# Shaping a minibinder against a Haloferacales EMAP domain protein

The target, an EMAP domain protein from Haloferacales, possibly one domain of a longer chain: MQMQTRPETETEAEVADTTNESHSESEMTDIDPLTDERIDFEEFEKLDLRVAEIIETEPIEDADKLARVVVDLGIEQRQLVAGIRQLHDLDDIVGETVVVVANLEKAEIFGVESNGMLLAAGADADLLTTREDAEPGTSIQ

The starting design, a 67-residue minibinder: GPPPGFNKREWIREFLEEIRPHVLRMLREGYSKEEVREEVRGTNSVVSRAMLEEFDKLIEELRRELQ

Backbone model:
Amino acid sequence: MQMQTRPETETEAEVADTTNESHSESEMTDIDPLTDERIDFEEFEKLDLRVAEIIETEPIEDADKLARVVVDLGIEQRQLVAGIRQLHDLDDIVGETVVVVANLEKAEIFGVESNGMLLAAGADADLLTTREDAEPGTSIQ
Amino acid sequence: GPPPGFNKREWIREFLEEIRPHVLRMLREGYSKEEVREEVRGTNSVVSRAMLEEFDKLIEELRRELQ
């Protein structure tokens, strides 16, 4: 419901100054604090993290932020949905070595099945990769 | 980096607005809050605490609207 905004300006100064200061500290360029919770090695081992290669990308119609991504996991190909459409040139990332969580439960959104999760860092959705282009299917440990 | 003018909270808000009908449909069909959370979380490679916080707010808002 955001439309063309008019400048909500100095005419409402008293109300505006009390609402803005409170909740921005976690968003302002700072890194989130580390979680206090500890996990053991067996919990970490539950994740099936694999190297993969992006072999196809396609924007998802009606979803400005989502792309369909097909990756090669070496032993099979997988389709997943990723929120990278506005953050990467989809054609340019085909062929990139990436890291995928291979054992998430399947999901479906906008009629597109997602079977895994592409890992990315930060506001840029900087794709996690390996220094030496490890082969698709390589386990991450 | 991100395009000029990129705002992560605004991006998250816009994304959640896009999926709102899907979330509402799942809630109407009786899926739990956790099931809705898992369904949507698995489709987004940009997972962060801020995303999860905003998603939880959306779920609470929609559950209230269904009553």

The target site combines strand residues, including Val81, Ala107 to Ile109 and Met117 to Ala120, with loops around Lys65, Gly83, Phe110 and Ala123. All structures here are computer models, and every effect on binding is predicted from them rather than measured.

Each step alters the working design, the best so far, and is compared with it. Residues belong to the binder unless marked as the target's.

## The first two helices and the loop beyond

Step 1 puts asparagine in place of His22 in helix 1 and glutamine in place of Glu39 in helix 2. The starting design has no reliable pose, so the old contacts are unknown. The variant is predicted to bind better and becomes the working design. Asn22 packs against target Ile109 and Phe110 and hydrogen-bonds to the latter's backbone, while Gln39 rests on target Ala107 and bonds to the backbone of target Glu108. Neutral amides plausibly suit these exposed peptide groups.

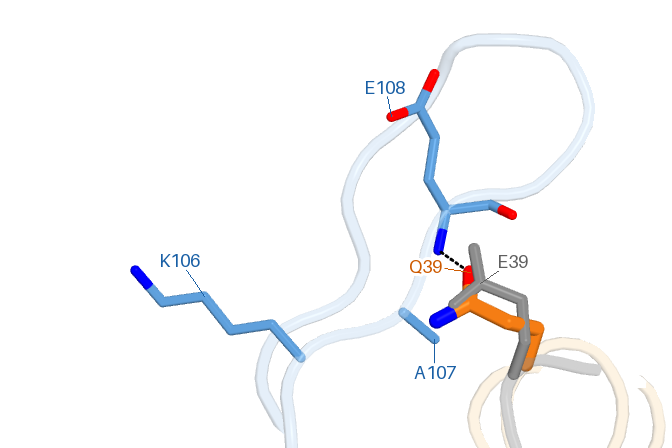
Glutamine in place of Glu39 near target Lys106, Ala107 and Glu108, with the old side chain gray, the new one orange and the target's residues blue. Here and below, any dashes link polar atoms that lie close in one sampled model; a bond that most other predictions lack is treated as absent in the text.

Step 2 puts isoleucine in place of Gly42 and valine in place of Thr43 in helix 2, and tryptophan in place of Ser45 in the following loop. Gly42 hydrogen-bonds to target Ser114, Thr43 touches target Val81, Ile109 and Ser114, and Ser45 bonds to the backbone of target Leu118. Predicted binding improves, and all three stay. In a shifted pose, Ile42 meets target Leu104 and Ala107, and Trp45 covers target Ile84, Ala120 and Ala125. Val43 keeps target Val81 and Ile109 and forms a backbone-to-backbone bond with target Gly83. Together they probably bury more nonpolar surface.

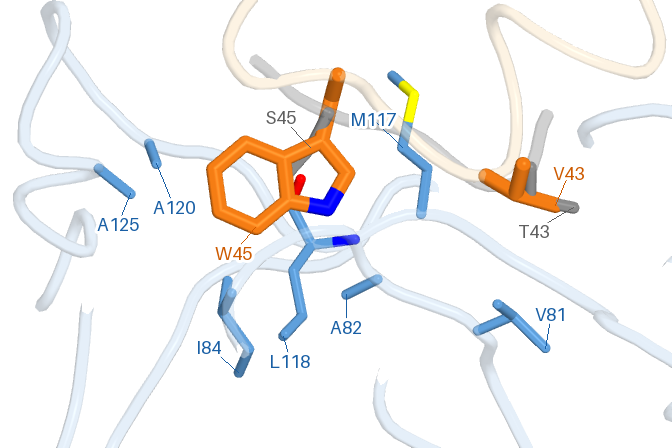
Tryptophan in place of Ser45 and valine in place of Thr43, near target Val81, Ile84, Leu118 and Ala120.

Step 3 puts tyrosine in place of Trp11, which lies against target Lys65, and asparagine in place of Glu38, which has no lasting contact. This pair is predicted to bind better and is kept. Tyr11 preserves the packing and adds a hydrogen bond to the backbone of target Gly83, a likely benefit of its hydroxyl. Asn38 only grazes target Glu105.

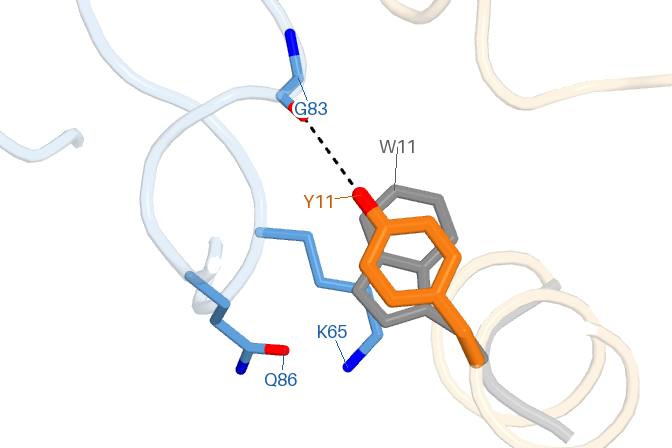
Tyrosine in place of Trp11, near target Lys65, Gly83 and Gln86.

Step 4 tries serine in place of Asn44, which touches target Leu66 and Gly83, and glutamate in place of Trp45, now against target Ala120 to Gly122. Predicted binding is far worse, and both are discarded. Ser44 loses contact, and Asn22 loses its bond to target Phe110. Glu45 bonds to the backbone of target Gly83, but placing a charge among target Ala82, Ile84 and Ala120 is probably costly.

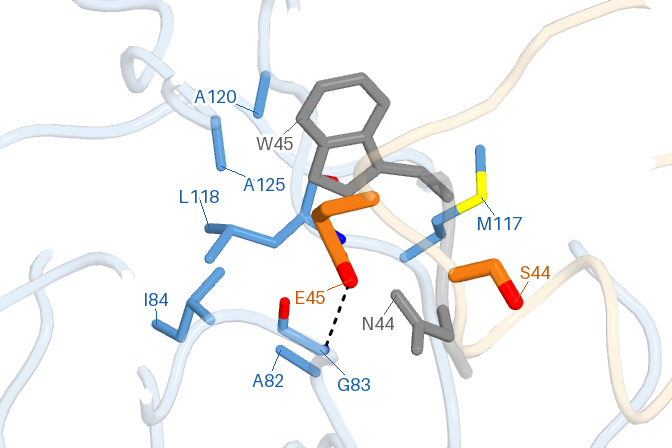
Glutamate in place of Trp45 and serine in place of Asn44, near target Ala82, Gly83, Ile84 and Ala120.

## The N-terminal end and the interface rim

Step 5 puts leucine in place of Pro2, which touches target Asp124, and leucine in place of Phe55, a helix 3 residue without steady target contact. The result is predicted to bind better and is adopted. The pose shifts, Leu2 reaches target Ala123 as well, and the Gly1 backbone bonds to target Asp124. These additions may help, though Leu55, still out of contact, could act through the fold.

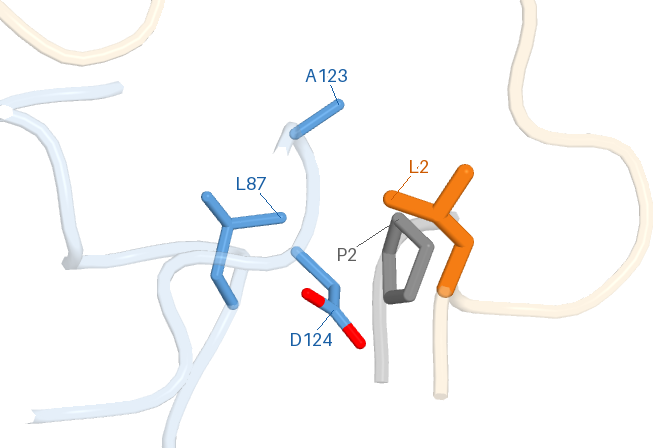
Leucine in place of Pro2, near target Leu87, Ala123 and Asp124.

Step 6 tries alanine in place of Tyr11, which rests on target Lys65, and leucine in place of Val46, which touches target Ala123. The variant is predicted to bind worse and is dropped. Leu46 keeps its neighbor, but Ala11 scarcely reaches the lysine. As the pose moves, Trp45 gains contacts and the N-terminal end loses some. Removing the ring is a plausible cause.

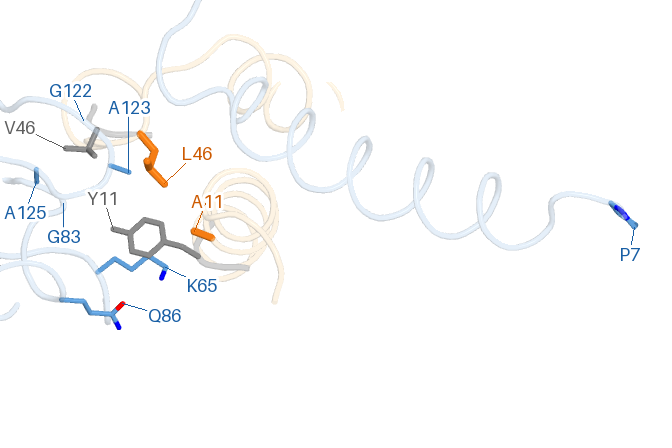
Leucine in place of Val46 and alanine in place of Tyr11, near target Lys65, Gly83 and Ala123.

Step 7 puts proline in place of Leu2, arginine in place of Lys8, aspartate in place of Ser48 and glutamate in place of Met51. Leu2 touches target Ala123 and Asp124, Lys8 brushes target Glu8 and Glu10, and the others have no steady partner. Predicted binding improves, so all four carry forward. The pose shifts again, with Arg8 on target Ala123, Pro2 on target Asp124 and Phe6 on target Leu87, while Asp48 and Glu51 make no steady contact. Arginine's reach may help. Since steps in both directions at position 2 succeed, neither establishes a preference there.

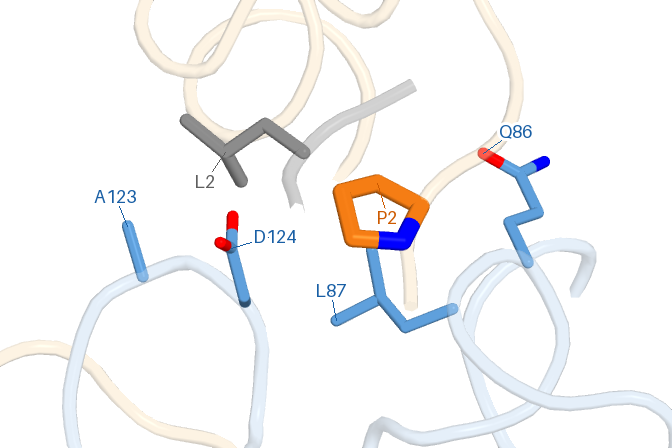
Proline in place of Leu2, near target Leu87, Ala123 and Asp124.

## Around target Lys65 and Met117

Step 8 tries arginine in place of Glu14, which forms a salt bridge with target Lys65, and methionine in place of Arg41, which skims target Met117. The prediction is far worse binding, and neither is kept. Met41 remains marginal, while Arg14 hardly touches the lysine. Exchanging attraction for like charges is the likeliest explanation.

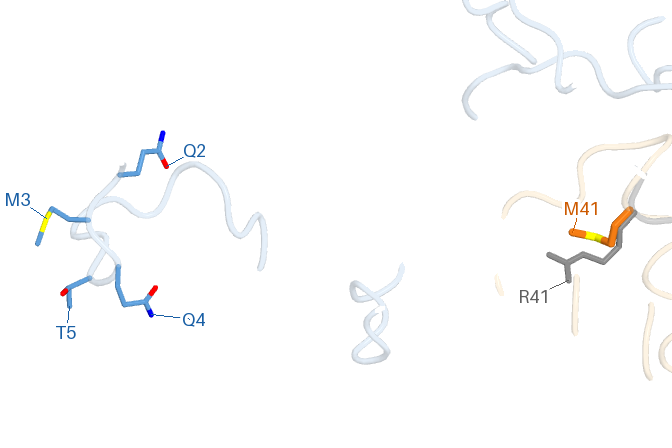
Methionine in place of Arg41, with target Gln2, Met3, Gln4 and Thr5.

Step 9 puts arginine in place of Glu18 and alanine in place of Val47, which lacks steady contact. Glu18 touches target Ala63, Asp64 and Phe110 and bonds to the backbone of target Asp64 and Lys65, despite the aspartate's like charge. The pair is predicted to bind far worse and is set aside. Ala47 grazes target Gly122 and Ala123. Arg18 gains a salt bridge with target Asp64, but the pose shifts, and the backbone bonds, Tyr11's bond and Glu14's salt bridge disappear. Accepting backbone hydrogen bonds seems to matter more here than complementing the charge.

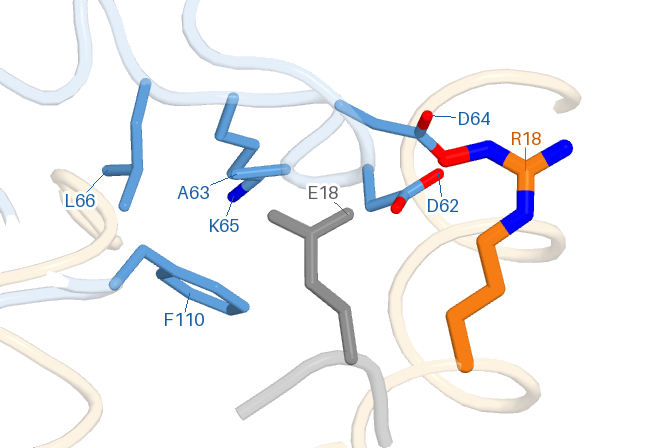
Arginine in place of Glu18, near target Ala63, Asp64, Lys65 and Phe110.

Step 10 puts isoleucine in place of Val46, currently without steady target contact. This lone replacement is predicted to bind better and joins the working design. Ile46 makes no steady contact either, but Trp45 now packs on target Leu118 and bonds to its backbone, and Glu18 packs on target Lys65. The effect appears indirect, perhaps through the loop's shape.

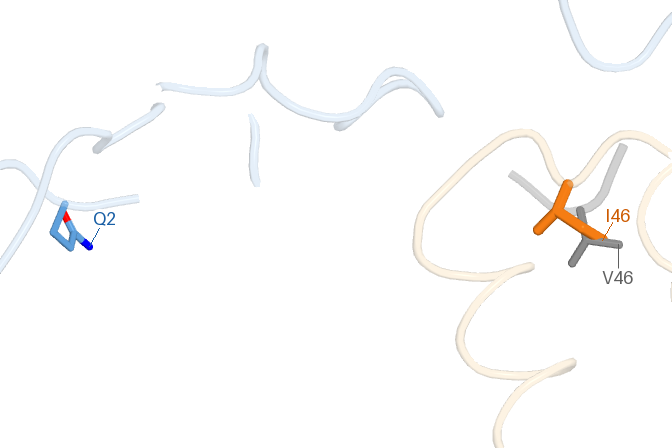
Isoleucine in place of Val46, with target Gln2.

Step 11 combines alanine in place of Pro2, lysine in place of Glu14, threonine in place of Arg41 and serine in place of Ile42. The old residues respectively touch target Leu87 and Asp124, pair with target Lys65, skim target Met117, and pack on target Glu105 and Ala107. Predicted binding falls sharply, and the set is rejected. Ala2 keeps only the aspartate, the other three make glancing contacts, and Trp45 loses target Leu118. The broken salt bridge and reduced packing probably both contribute.

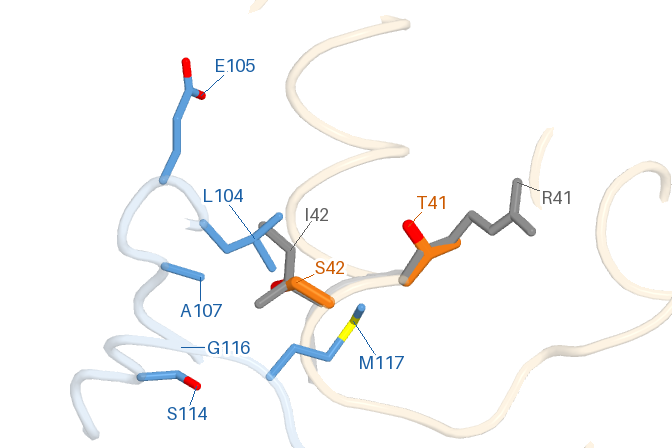
Serine in place of Ile42 and threonine in place of Arg41, near target Leu104, Glu105, Ala107 and Met117.

## Contacts with the target's backbone

Step 12 tries phenylalanine in place of Gln39, which bonds to the backbone of target Lys106 and Glu108, and histidine in place of Asn44, which touches target Leu66 and Gly83. The variant is predicted to bind far worse and is abandoned. Phe39 packs along target Ala107 to Ile109, His44 keeps only the glycine, and Tyr11 loses its bond. Extra packing apparently cannot repay the lost hydrogen bonds.

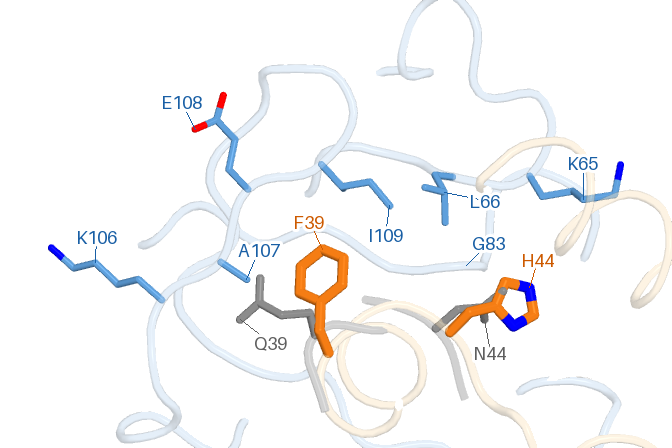
Phenylalanine in place of Gln39 and histidine in place of Asn44, near target Leu66, Gly83 and Lys106 to Ile109.

Step 13 puts lysine in place of Arg8 and tyrosine in place of Arg25. These helix 1 arginines bond to the backbone of target Ala123 and Glu108, respectively. Predicted binding is much worse, so the arginines stay. Neither new residue holds a contact, and Trp45 leaves target Gly83 and Ile84. Lysine preserves the charge, which suggests that arginine's reach and hydrogen-bonding geometry matter.

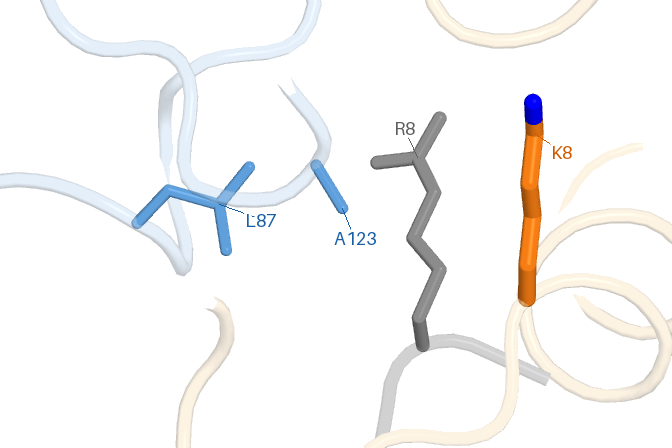
Lysine in place of Arg8, near target Leu87 and Ala123.

Step 14 tries asparagine in place of Glu18, with its bonds to the backbone of target Asp64 and Lys65, and arginine in place of Asp48, which grazes target Asp32. Binding is predicted to be far worse, and the working design stands. Arg48 forms a salt bridge with that aspartate, but Asn18 bonds to the backbone of target Asp62 instead, and Arg8 and Trp45 lose their bonds. The shorter, neutral amide seems a poor substitute for the carboxylate.

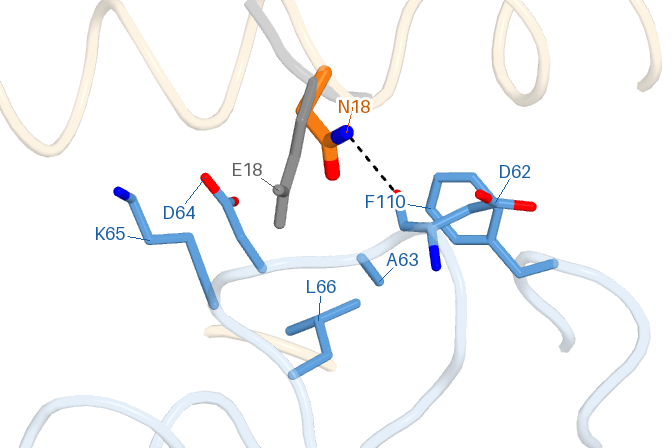
Asparagine in place of Glu18, near target Asp62, Asp64 and Lys65.

Step 15 puts methionine in place of Ile42, which packs on target Glu105 and Ala107, and arginine in place of Trp45. The tryptophan covers target Gly83, Ile84, Leu118, Ala120 and Ala125 and bonds to the leucine's backbone. This variant is predicted to bind far worse and is discarded. Met42 touches target Leu104 and Glu105, while Arg45 reaches only target Met117. Vacating the nonpolar patch probably explains much of the loss.

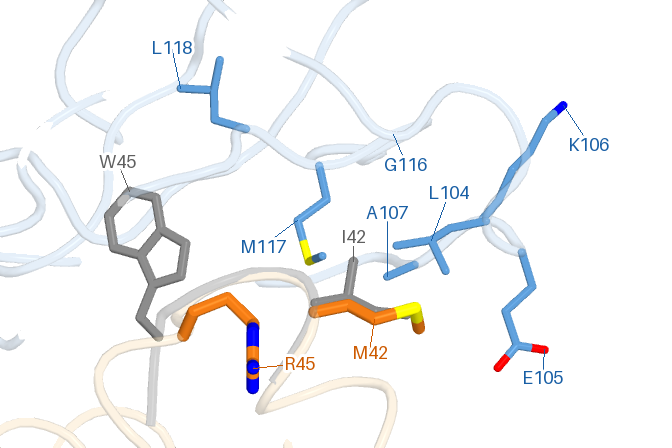
Methionine in place of Ile42 and arginine in place of Trp45, near target Leu104, Glu105, Met117 and Leu118.

Step 16 tries phenylalanine in place of Glu18, still bonded to the backbone of target Asp64 and Lys65, and leucine in place of Ile42, still against target Glu105 and Ala107. Predicted binding drops steeply, and neither is retained. No reliable pose emerges, so contacts cannot explain the result, though phenylalanine cannot supply glutamate's hydrogen bonds.

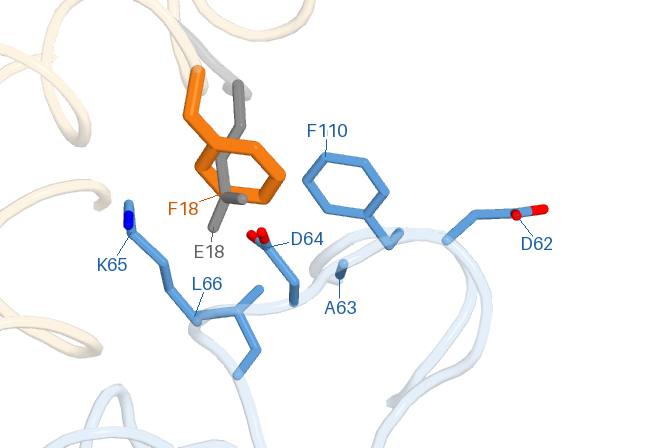
Phenylalanine in place of Glu18, near target Ala63, Asp64, Lys65 and Phe110.

## What this target wants from a binder

The best design comes from step 10. It has a confidently modelled interface and is predicted to bind far better than the start.

Its sequence: GPPPGFNRREYIREFLEEIRPNVLRMLREGYSKEEVRNQVRIVNWIVDRAELEELDKLIEELRRELQ

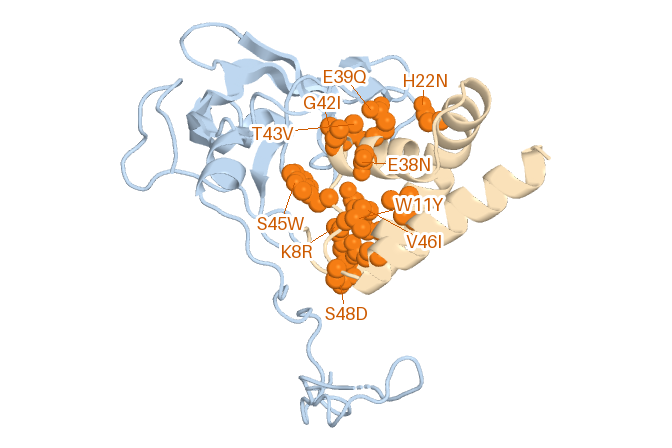
The whole final complex, with the target pale blue, the binder pale orange and the side chains that differ from the start as orange spheres.

The predictions favor a nonpolar center, with Trp45 over target Ile84, Leu118 and Ala120, Val43 against target Val81 and Ile109, and Ile42 on target Ala107. Beside it, compact Asn44 fits against target Leu66 and Gly83, and Ile46 appears to give indirect support.

Around this center, they favor side chains that hydrogen-bond to the target's backbone: arginines at binder positions 8 and 25, tyrosine at 11, glutamate at 18, and amides at 22 and 39. Glu14 supplies the negative partner for target Lys65.

They disfavor a charge at binder position 45, a positive residue at 14, and giving up backbone hydrogen bonds for bulk or a new salt bridge. Only Ile46 is tested alone, so the other preferences are inferences from replacements made together.